# Nanobody mutants against a SLAP domain-containing protein

The target is a SLAP domain-containing protein from Bacillaceae.

Target sequence: MQNLTFESAWSKTISNKDRKQIERAFSDAVFDTVNSIYLSPLWQAINHKNHLLITVLIHNTTQQDLSFHNTKMRYIEGNQIVAEHSFTIPSLVIEPQTSMPWTFIFPVDSMRIRAALKNGKLEIVDSE

Starting nanobody, numbered sequentially along the chain: QVQLQESGGGLVQPGGSLRLSCAASGLISSDNYMSWYRQAPGKERELVATTTLTGSSTQYADSVKGRFTISRDNAKNTVSLQMNSLKPEDTAVYYCNLFLESGGRFSQYWGQGTQVTVSS

This is the structural model for those sequences.
């Protein structure tokens, strides 16, 4: 059974509105196959330093911990890659059968084009 | 939970001045910035001005540069927008926005808006 959890700082400060949106995304999530990683979009913004902030609900449907070490991620709008960056986040470990929200911050130099902030999708890029 | 309250709107003639204020309650000690947006009838909401927590960086829409000044008083948890040389085109509902960013999370908060009307 998939569980929804929040990192401790998240649970202390999250607004009721944001929590309800995340809970709705969790209850609405559908997985084509189990034993994979899925990212449900939640919200996005550009901050005052022009960084692209992408918040997603991360679904670990596998039997292994999910961690981020030099993990390449790509933000796409339509058919265009808007940004691509490799993330190392030691504090973020997602247990098996666990969903957790998180914001990925893309620095300015990782941007290929201007984000429209419409119909975007975040992906983990497999490397071989 | 953070709440924002705008004040200072009103009716003013072209060339006049107004000062908007926004008070934040429920302060969070994370990196943040405050902004003013406006929405005229039939138009999309647009950014007017932004300032950081320390006031070290400010940005303005081209249409208001030289006429509007954003300032922030962290002791009172307020942000202000001094609007000078007002034009009919500045007529809109003005909204205060707070952007919080901390440790893998961000949130935005909006006020209810204050009406500014510039007409002769």

All structures and binding effects here are inferred by computation rather than observed.

## CDR3 along the target's strands

Phe106→Leu + Tyr109→Arg is predicted to make the binder bind much worse, with no reliable bound structure. In the parent sequence, CDR3's Phe106 rests against target Trp43, Gln44, Ala45, Leu53 and Thr103, and its backbone hydrogen-bonds to Trp43. Binder Tyr109 only grazes target Ser15. Leucine may fill the broad Phe106 site poorly, but the two mutations cannot be separated.

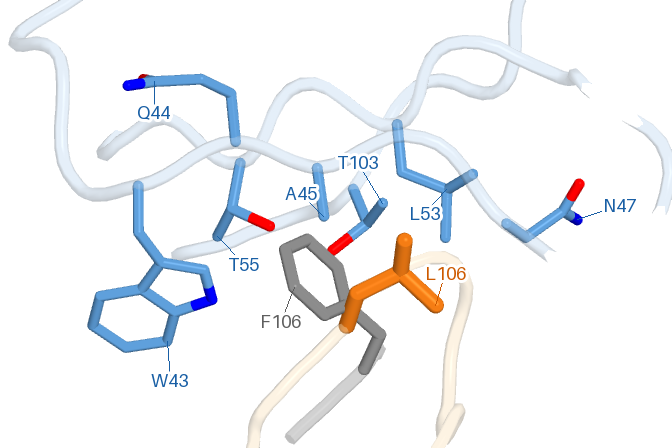
Phe106→Leu, overlaid on the parent's pose near target Trp43, Ala45 and Leu53, with the old side chain gray, the new one orange and target residues blue. In every panel, a dashed line is a polar contact in that particular model; the text follows the consensus of the predictions, so the two can differ.

The Glu101→Asp mutant's predicted engagement with the target fades sharply, leaving its placement uncertain. Binder Glu101 hydrogen-bonds to target Asn47 and lies against Leu53. Aspartate keeps the charge but is one carbon shorter, so reach probably matters here.

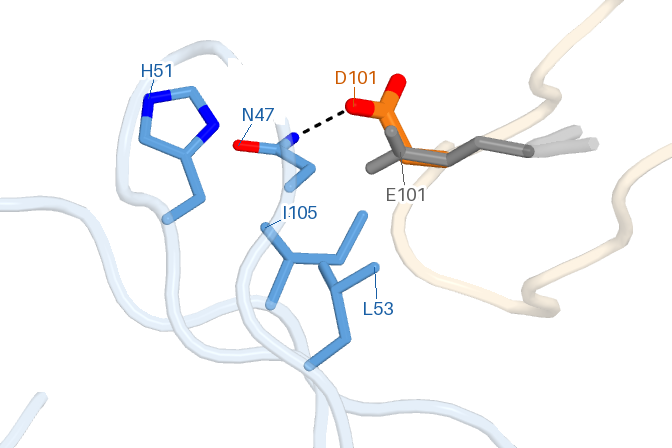
Glu101→Asp near target Asn47 and Leu53.

## CDR3 between the helices and strands

What Arg105→Tyr does, in the prediction, is boost binding greatly. The arginine touches target Trp10 and hydrogen-bonds to Thr13. Tyrosine nestles among Trp10, Thr13, Ile14, Asp18 and Trp43, hydrogen-bonding to Asp18 and the Ser15 backbone. A ring with a polar tip seems well matched to this hydrophobic patch and its polar edge. Although binder Thr52 loses contact with target His48, the mutant becomes the parent sequence.

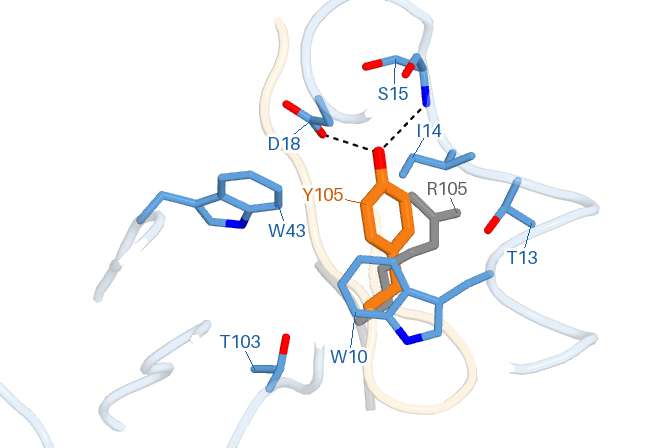
Arg105→Tyr among target Trp10, Thr13, Ile14, Asp18 and Trp43.

In this model, Gly104→Ser appears to leave the binder no better or worse at binding. Glycine's backbone hydrogen-bonds to target Trp10 and Thr103. Serine keeps the Thr103 bonds, hydrogen-bonds to Trp10 through its side chain and touches Trp102. A small side chain apparently fits without adding much, and the parent keeps glycine.

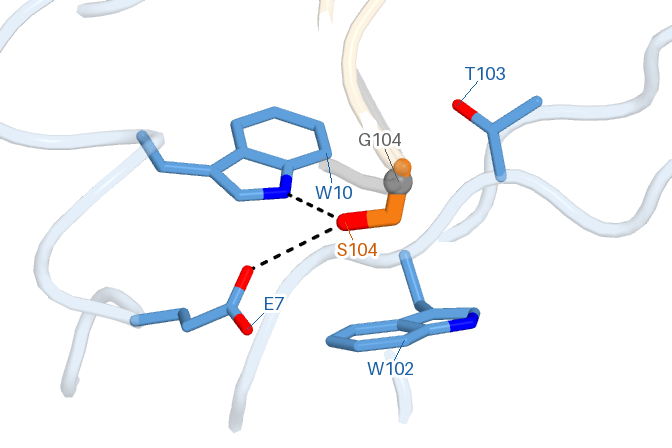
Gly104→Ser beside target Trp10, Trp102 and Thr103.

Phe99→Leu is likely a setback for predicted binding. This CDR3 ring spans target Ala45, Asn47 and Leu53, whereas leucine reaches only Leu53. Binder Tyr105 also loses contact with target Trp43. The smaller side chain probably leaves the strand surface less well covered.

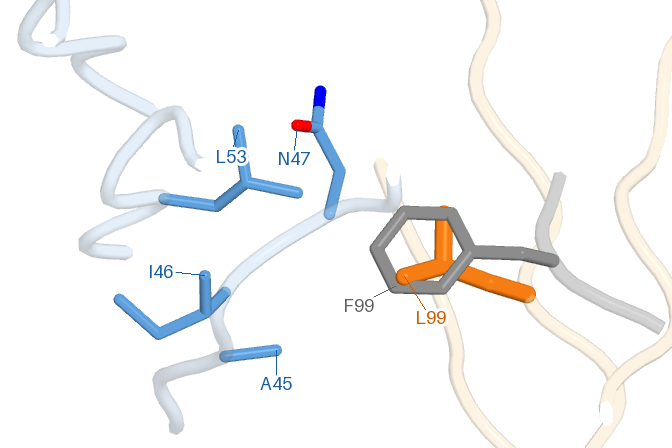
Phe99→Leu near target Ala45, Asn47 and Leu53.

Phe99→Ile + Tyr105→Asn + Phe106→Leu is expected to make binding far weaker, and no dependable complex emerges. It removes three rings that together cover the target from Trp10 across to Leu53. Lost hydrophobic surface is a plausible cause, though each mutation's share is unknown.

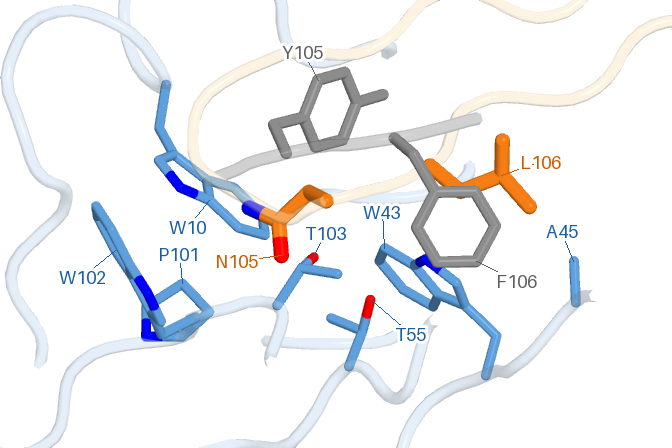
Phe106→Leu and Tyr105→Asn, overlaid on the parent's pose near target Trp10, Trp43 and Thr103.

## Around target Asp18

The Tyr105→Asp + Ser107→Thr mutant's computed engagement drops steeply, with no clear binding mode. Both original CDR3 residues hydrogen-bond to target Asp18. Aspartate gives up the ring and could bring a like charge near Asp18, while threonine keeps a hydroxyl but adds a branch. The former looks more disruptive, but neither is tested alone.

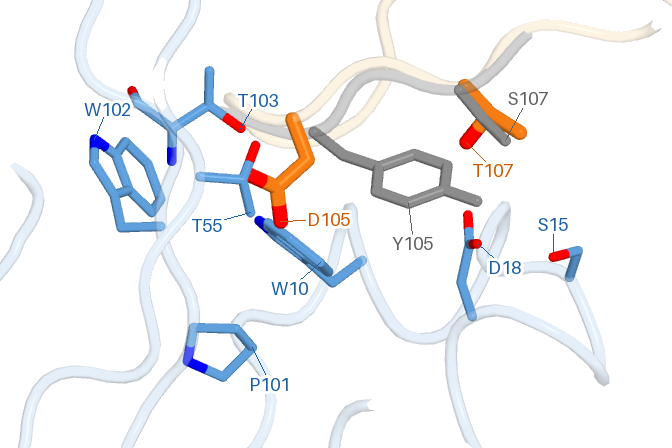
Tyr105→Asp and Ser107→Thr, overlaid on the parent's pose near target Trp10, Ser15 and Asp18.

What Ser107→Tyr is predicted to do is reduce binding severely, leaving no trustworthy pose. Tyrosine retains a hydroxyl, but holds it far out on a rigid ring. It may be unable to reproduce serine's hydrogen bond to target Asp18 or to fit beside it.

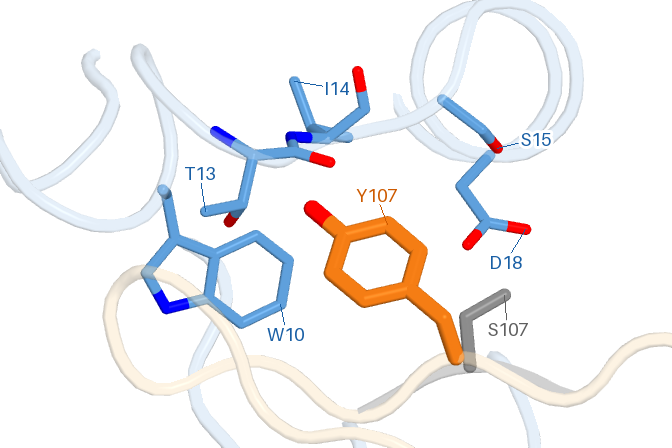
Ser107→Tyr, overlaid on the parent's pose near target Ile14, Ser15 and Asp18.

## CDR1 and the tip of CDR3

In this model, Ile28→Asn + Gly104→Ile appears to leave the binder worse at binding. CDR1 position 28 makes no lasting contact in either form. Ile104 touches target Ala9, Trp10 and Trp102 and keeps the backbone bond to Trp10, but loses the bonds to Thr103. Binder Tyr105 also parts from target Trp43.

New links, from binder Ser107 and Gln108 to target Lys17 and from binder Glu44 to target Lys118, do not compensate. The branched side chain may displace the loop, though Asn28 could contribute.

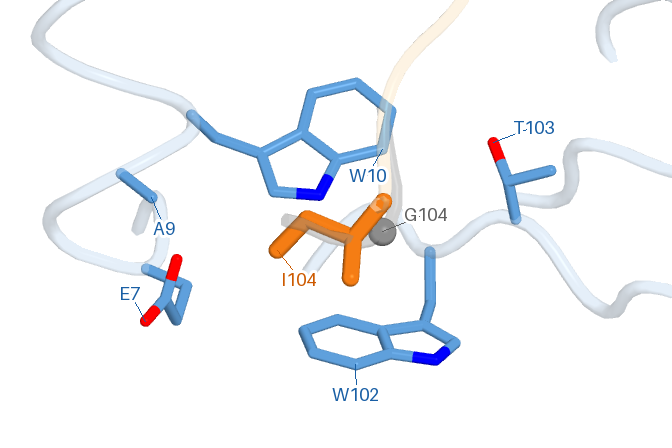
Gly104→Ile near target Ala9, Trp10, Trp102 and Thr103.

Gly103→Arg + Phe106→Leu is likely a major setback, with no convincing complex predicted. Binder Gly103 skims target Glu7, Ala9, Trp10 and Trp102, where arginine might crowd the loop. The Phe106 ring also disappears from the strands, so either change could be responsible.

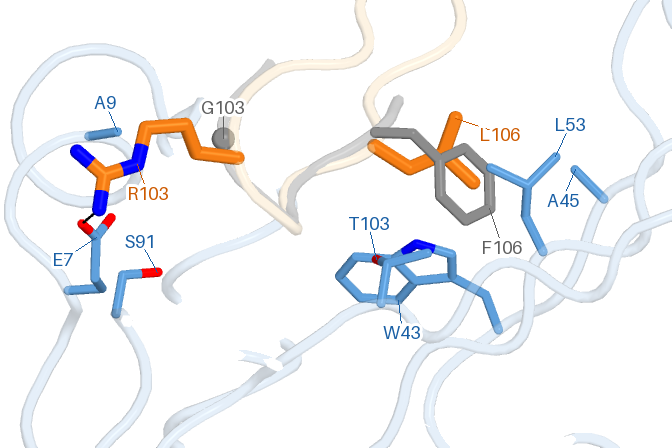
Phe106→Leu and Gly103→Arg near target Glu7, Ala9, Trp43 and Leu53.

Tyr33→Phe + Phe106→Tyr makes predicted binding much weaker and the pose unreliable. CDR1's Tyr33, which leans on target His48, loses its hydroxyl, while position 106 gains one in a largely nonpolar site. Burying that polar group could be costly, but the pair does not isolate it.

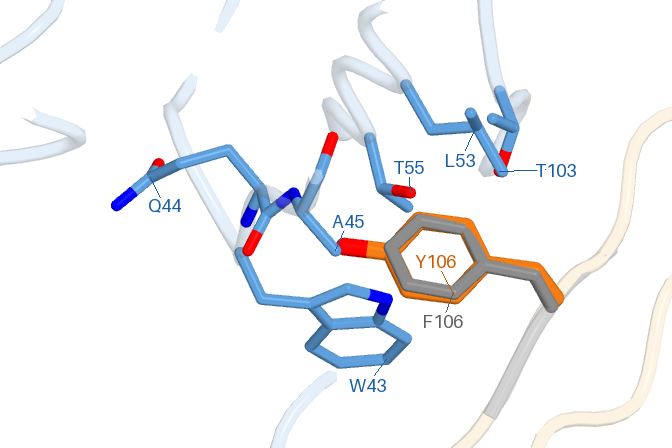
Phe106→Tyr near target Trp43, Ala45, Leu53 and Thr103.

## CDR3 and the helical face

The Leu100→Arg + Ser102→Gly + Ser107→Arg mutant's engagement is predicted to intensify. Where Ser107 offers a hydrogen bond to target Asp18, Arg107 forms a salt bridge with it, hydrogen-bonds to Gln21 and lies along Trp43. Positions 100 and 102 start without stable contacts, and only Arg100 now brushes the target, at Thr13. Framework Glu44 gains a salt bridge with target Arg114, while binder Tyr105 lets go of target Ser15 and Asp18.

Arginine's flexibility and charge may suit position 107 where tyrosine's ring does not, although credit belongs to the trio. All three enter the parent sequence.

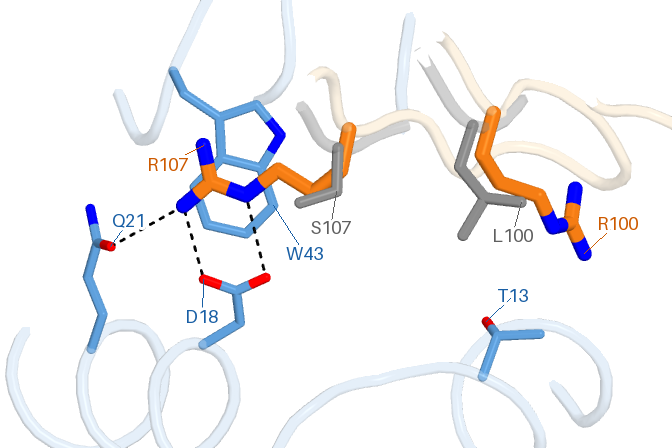
Ser107→Arg and Leu100→Arg near target Thr13, Asp18, Gln21 and Trp43.

What Glu101→Arg + Gly104→Pro does, computationally, is cut binding drastically, and no credible pose remains. The first mutation reverses the charge of the residue bonded to target Asn47. The second restricts the backbone and removes its amide hydrogen where the loop pairs with target Thr103. Either could unseat CDR3.

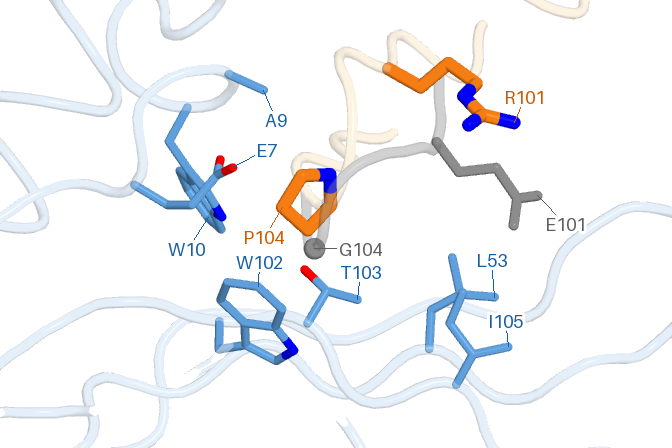
Gly104→Pro and Glu101→Arg near target Trp10, Leu53 and Thr103.

## CDR2, CDR3 and CDR1

In this model, Thr52→Ser + Gly104→Ser appears to leave the binder better at binding, and both are carried forward. CDR2 position 52 has no persistent contact before or after. Ser104 maintains hydrogen bonding with target Trp10 and Thr103, adds a backbone bond to Glu7, and touches Trp102 and Thr103. Binder Arg100 now bonds to the target's Thr13 backbone, Tyr105 regains its Asp18 bond and Ile28 meets Ser15, while Phe99 loses Ala45.

Gly104→Ser alone is neutral in the earlier parent, so the gain may depend on Ser52 or on the reworked CDR3. The contacts do not settle which.

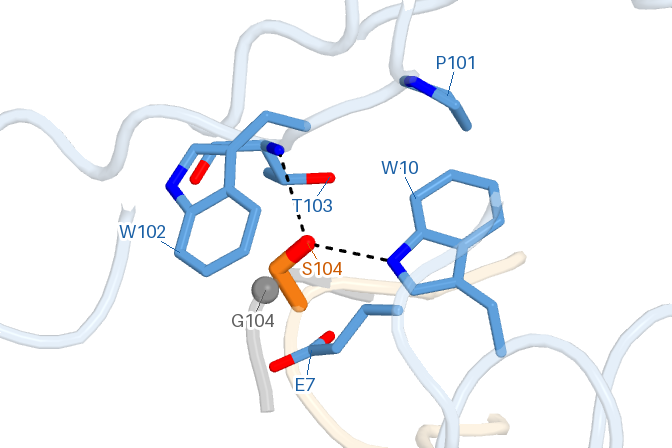
Gly104→Ser beside target Glu7, Trp10, Trp102 and Thr103.

Phe106→Tyr + Arg107→Tyr is likely a severe setback for modelled binding, with no well-defined complex. It adds a hydroxyl at the strand-facing ring and removes the charge that pairs with target Asp18. This agrees with the earlier tyrosine mutants at both positions, without apportioning the loss.

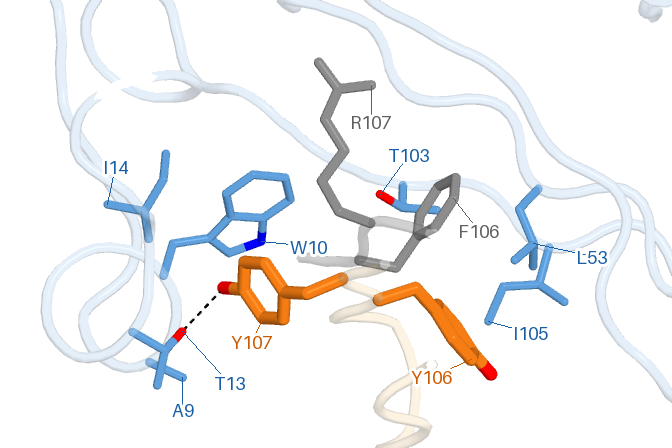
Phe106→Tyr and Arg107→Tyr near target Trp10, Ile14, Leu53 and Thr103.

The Tyr33→Ser mutant is predicted to bind much worse. Tyrosine's ring sits against target His48, which serine scarcely reaches. The loss seems large for one contact, so the ring may also support neighboring binder residues.

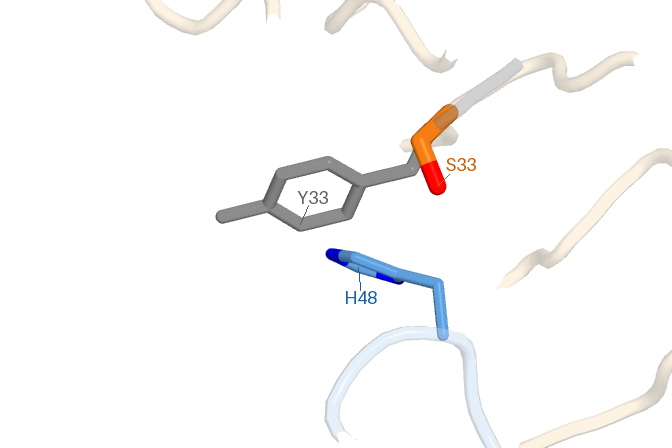
Tyr33→Ser beside target His48.

## What the target wants from a binder

The best design carries Thr52→Ser + Leu100→Arg + Ser102→Gly + Gly104→Ser + Arg105→Tyr + Ser107→Arg. Its interface is confidently modelled, and it is predicted to bind far better than the starting nanobody.

Final sequence: QVQLQESGGGLVQPGGSLRLSCAASGLISSDNYMSWYRQAPGKERELVATTSLTGSSTQYADSVKGRFTISRDNAKNTVSLQMNSLKPEDTAVYYCNLFREGGSYFRQYWGQGTQVTVSS

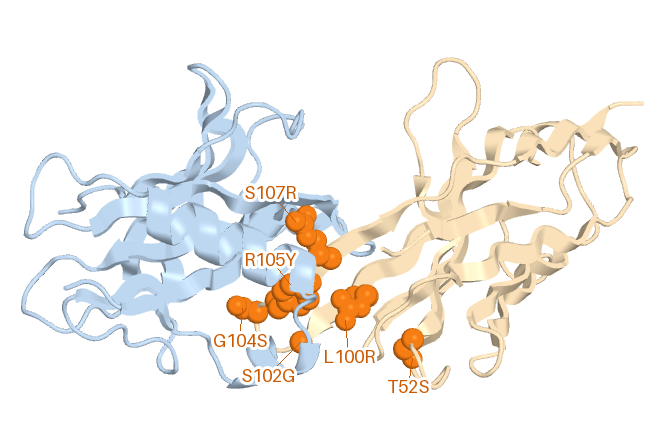
The final complex, with the target pale blue, the binder pale orange and side chains that differ from the start as orange spheres.

The predictions favor an interface carried mainly by an aromatic-rich CDR3. Binder Tyr105, the clearest single gain, fills the patch around target Trp10, Ile14 and Trp43 and bonds to Asp18. Phe99 and Phe106 cover the strands around target Leu53, though Phe106 is only ever changed in combination. Outside CDR3, they favor keeping Tyr33 against target His48.

Around these rings, they favor glutamate's length at binder position 101, glycine or serine at 104 to preserve bonding with target Thr103, and, as part of a combination, arginine at 107 facing target Asp18 and Gln21. They argue against shrinking the rings, shortening Glu101 or placing tyrosine at 107 and, less certainly, against a hydroxyl at 106 or a branched residue or proline at 104.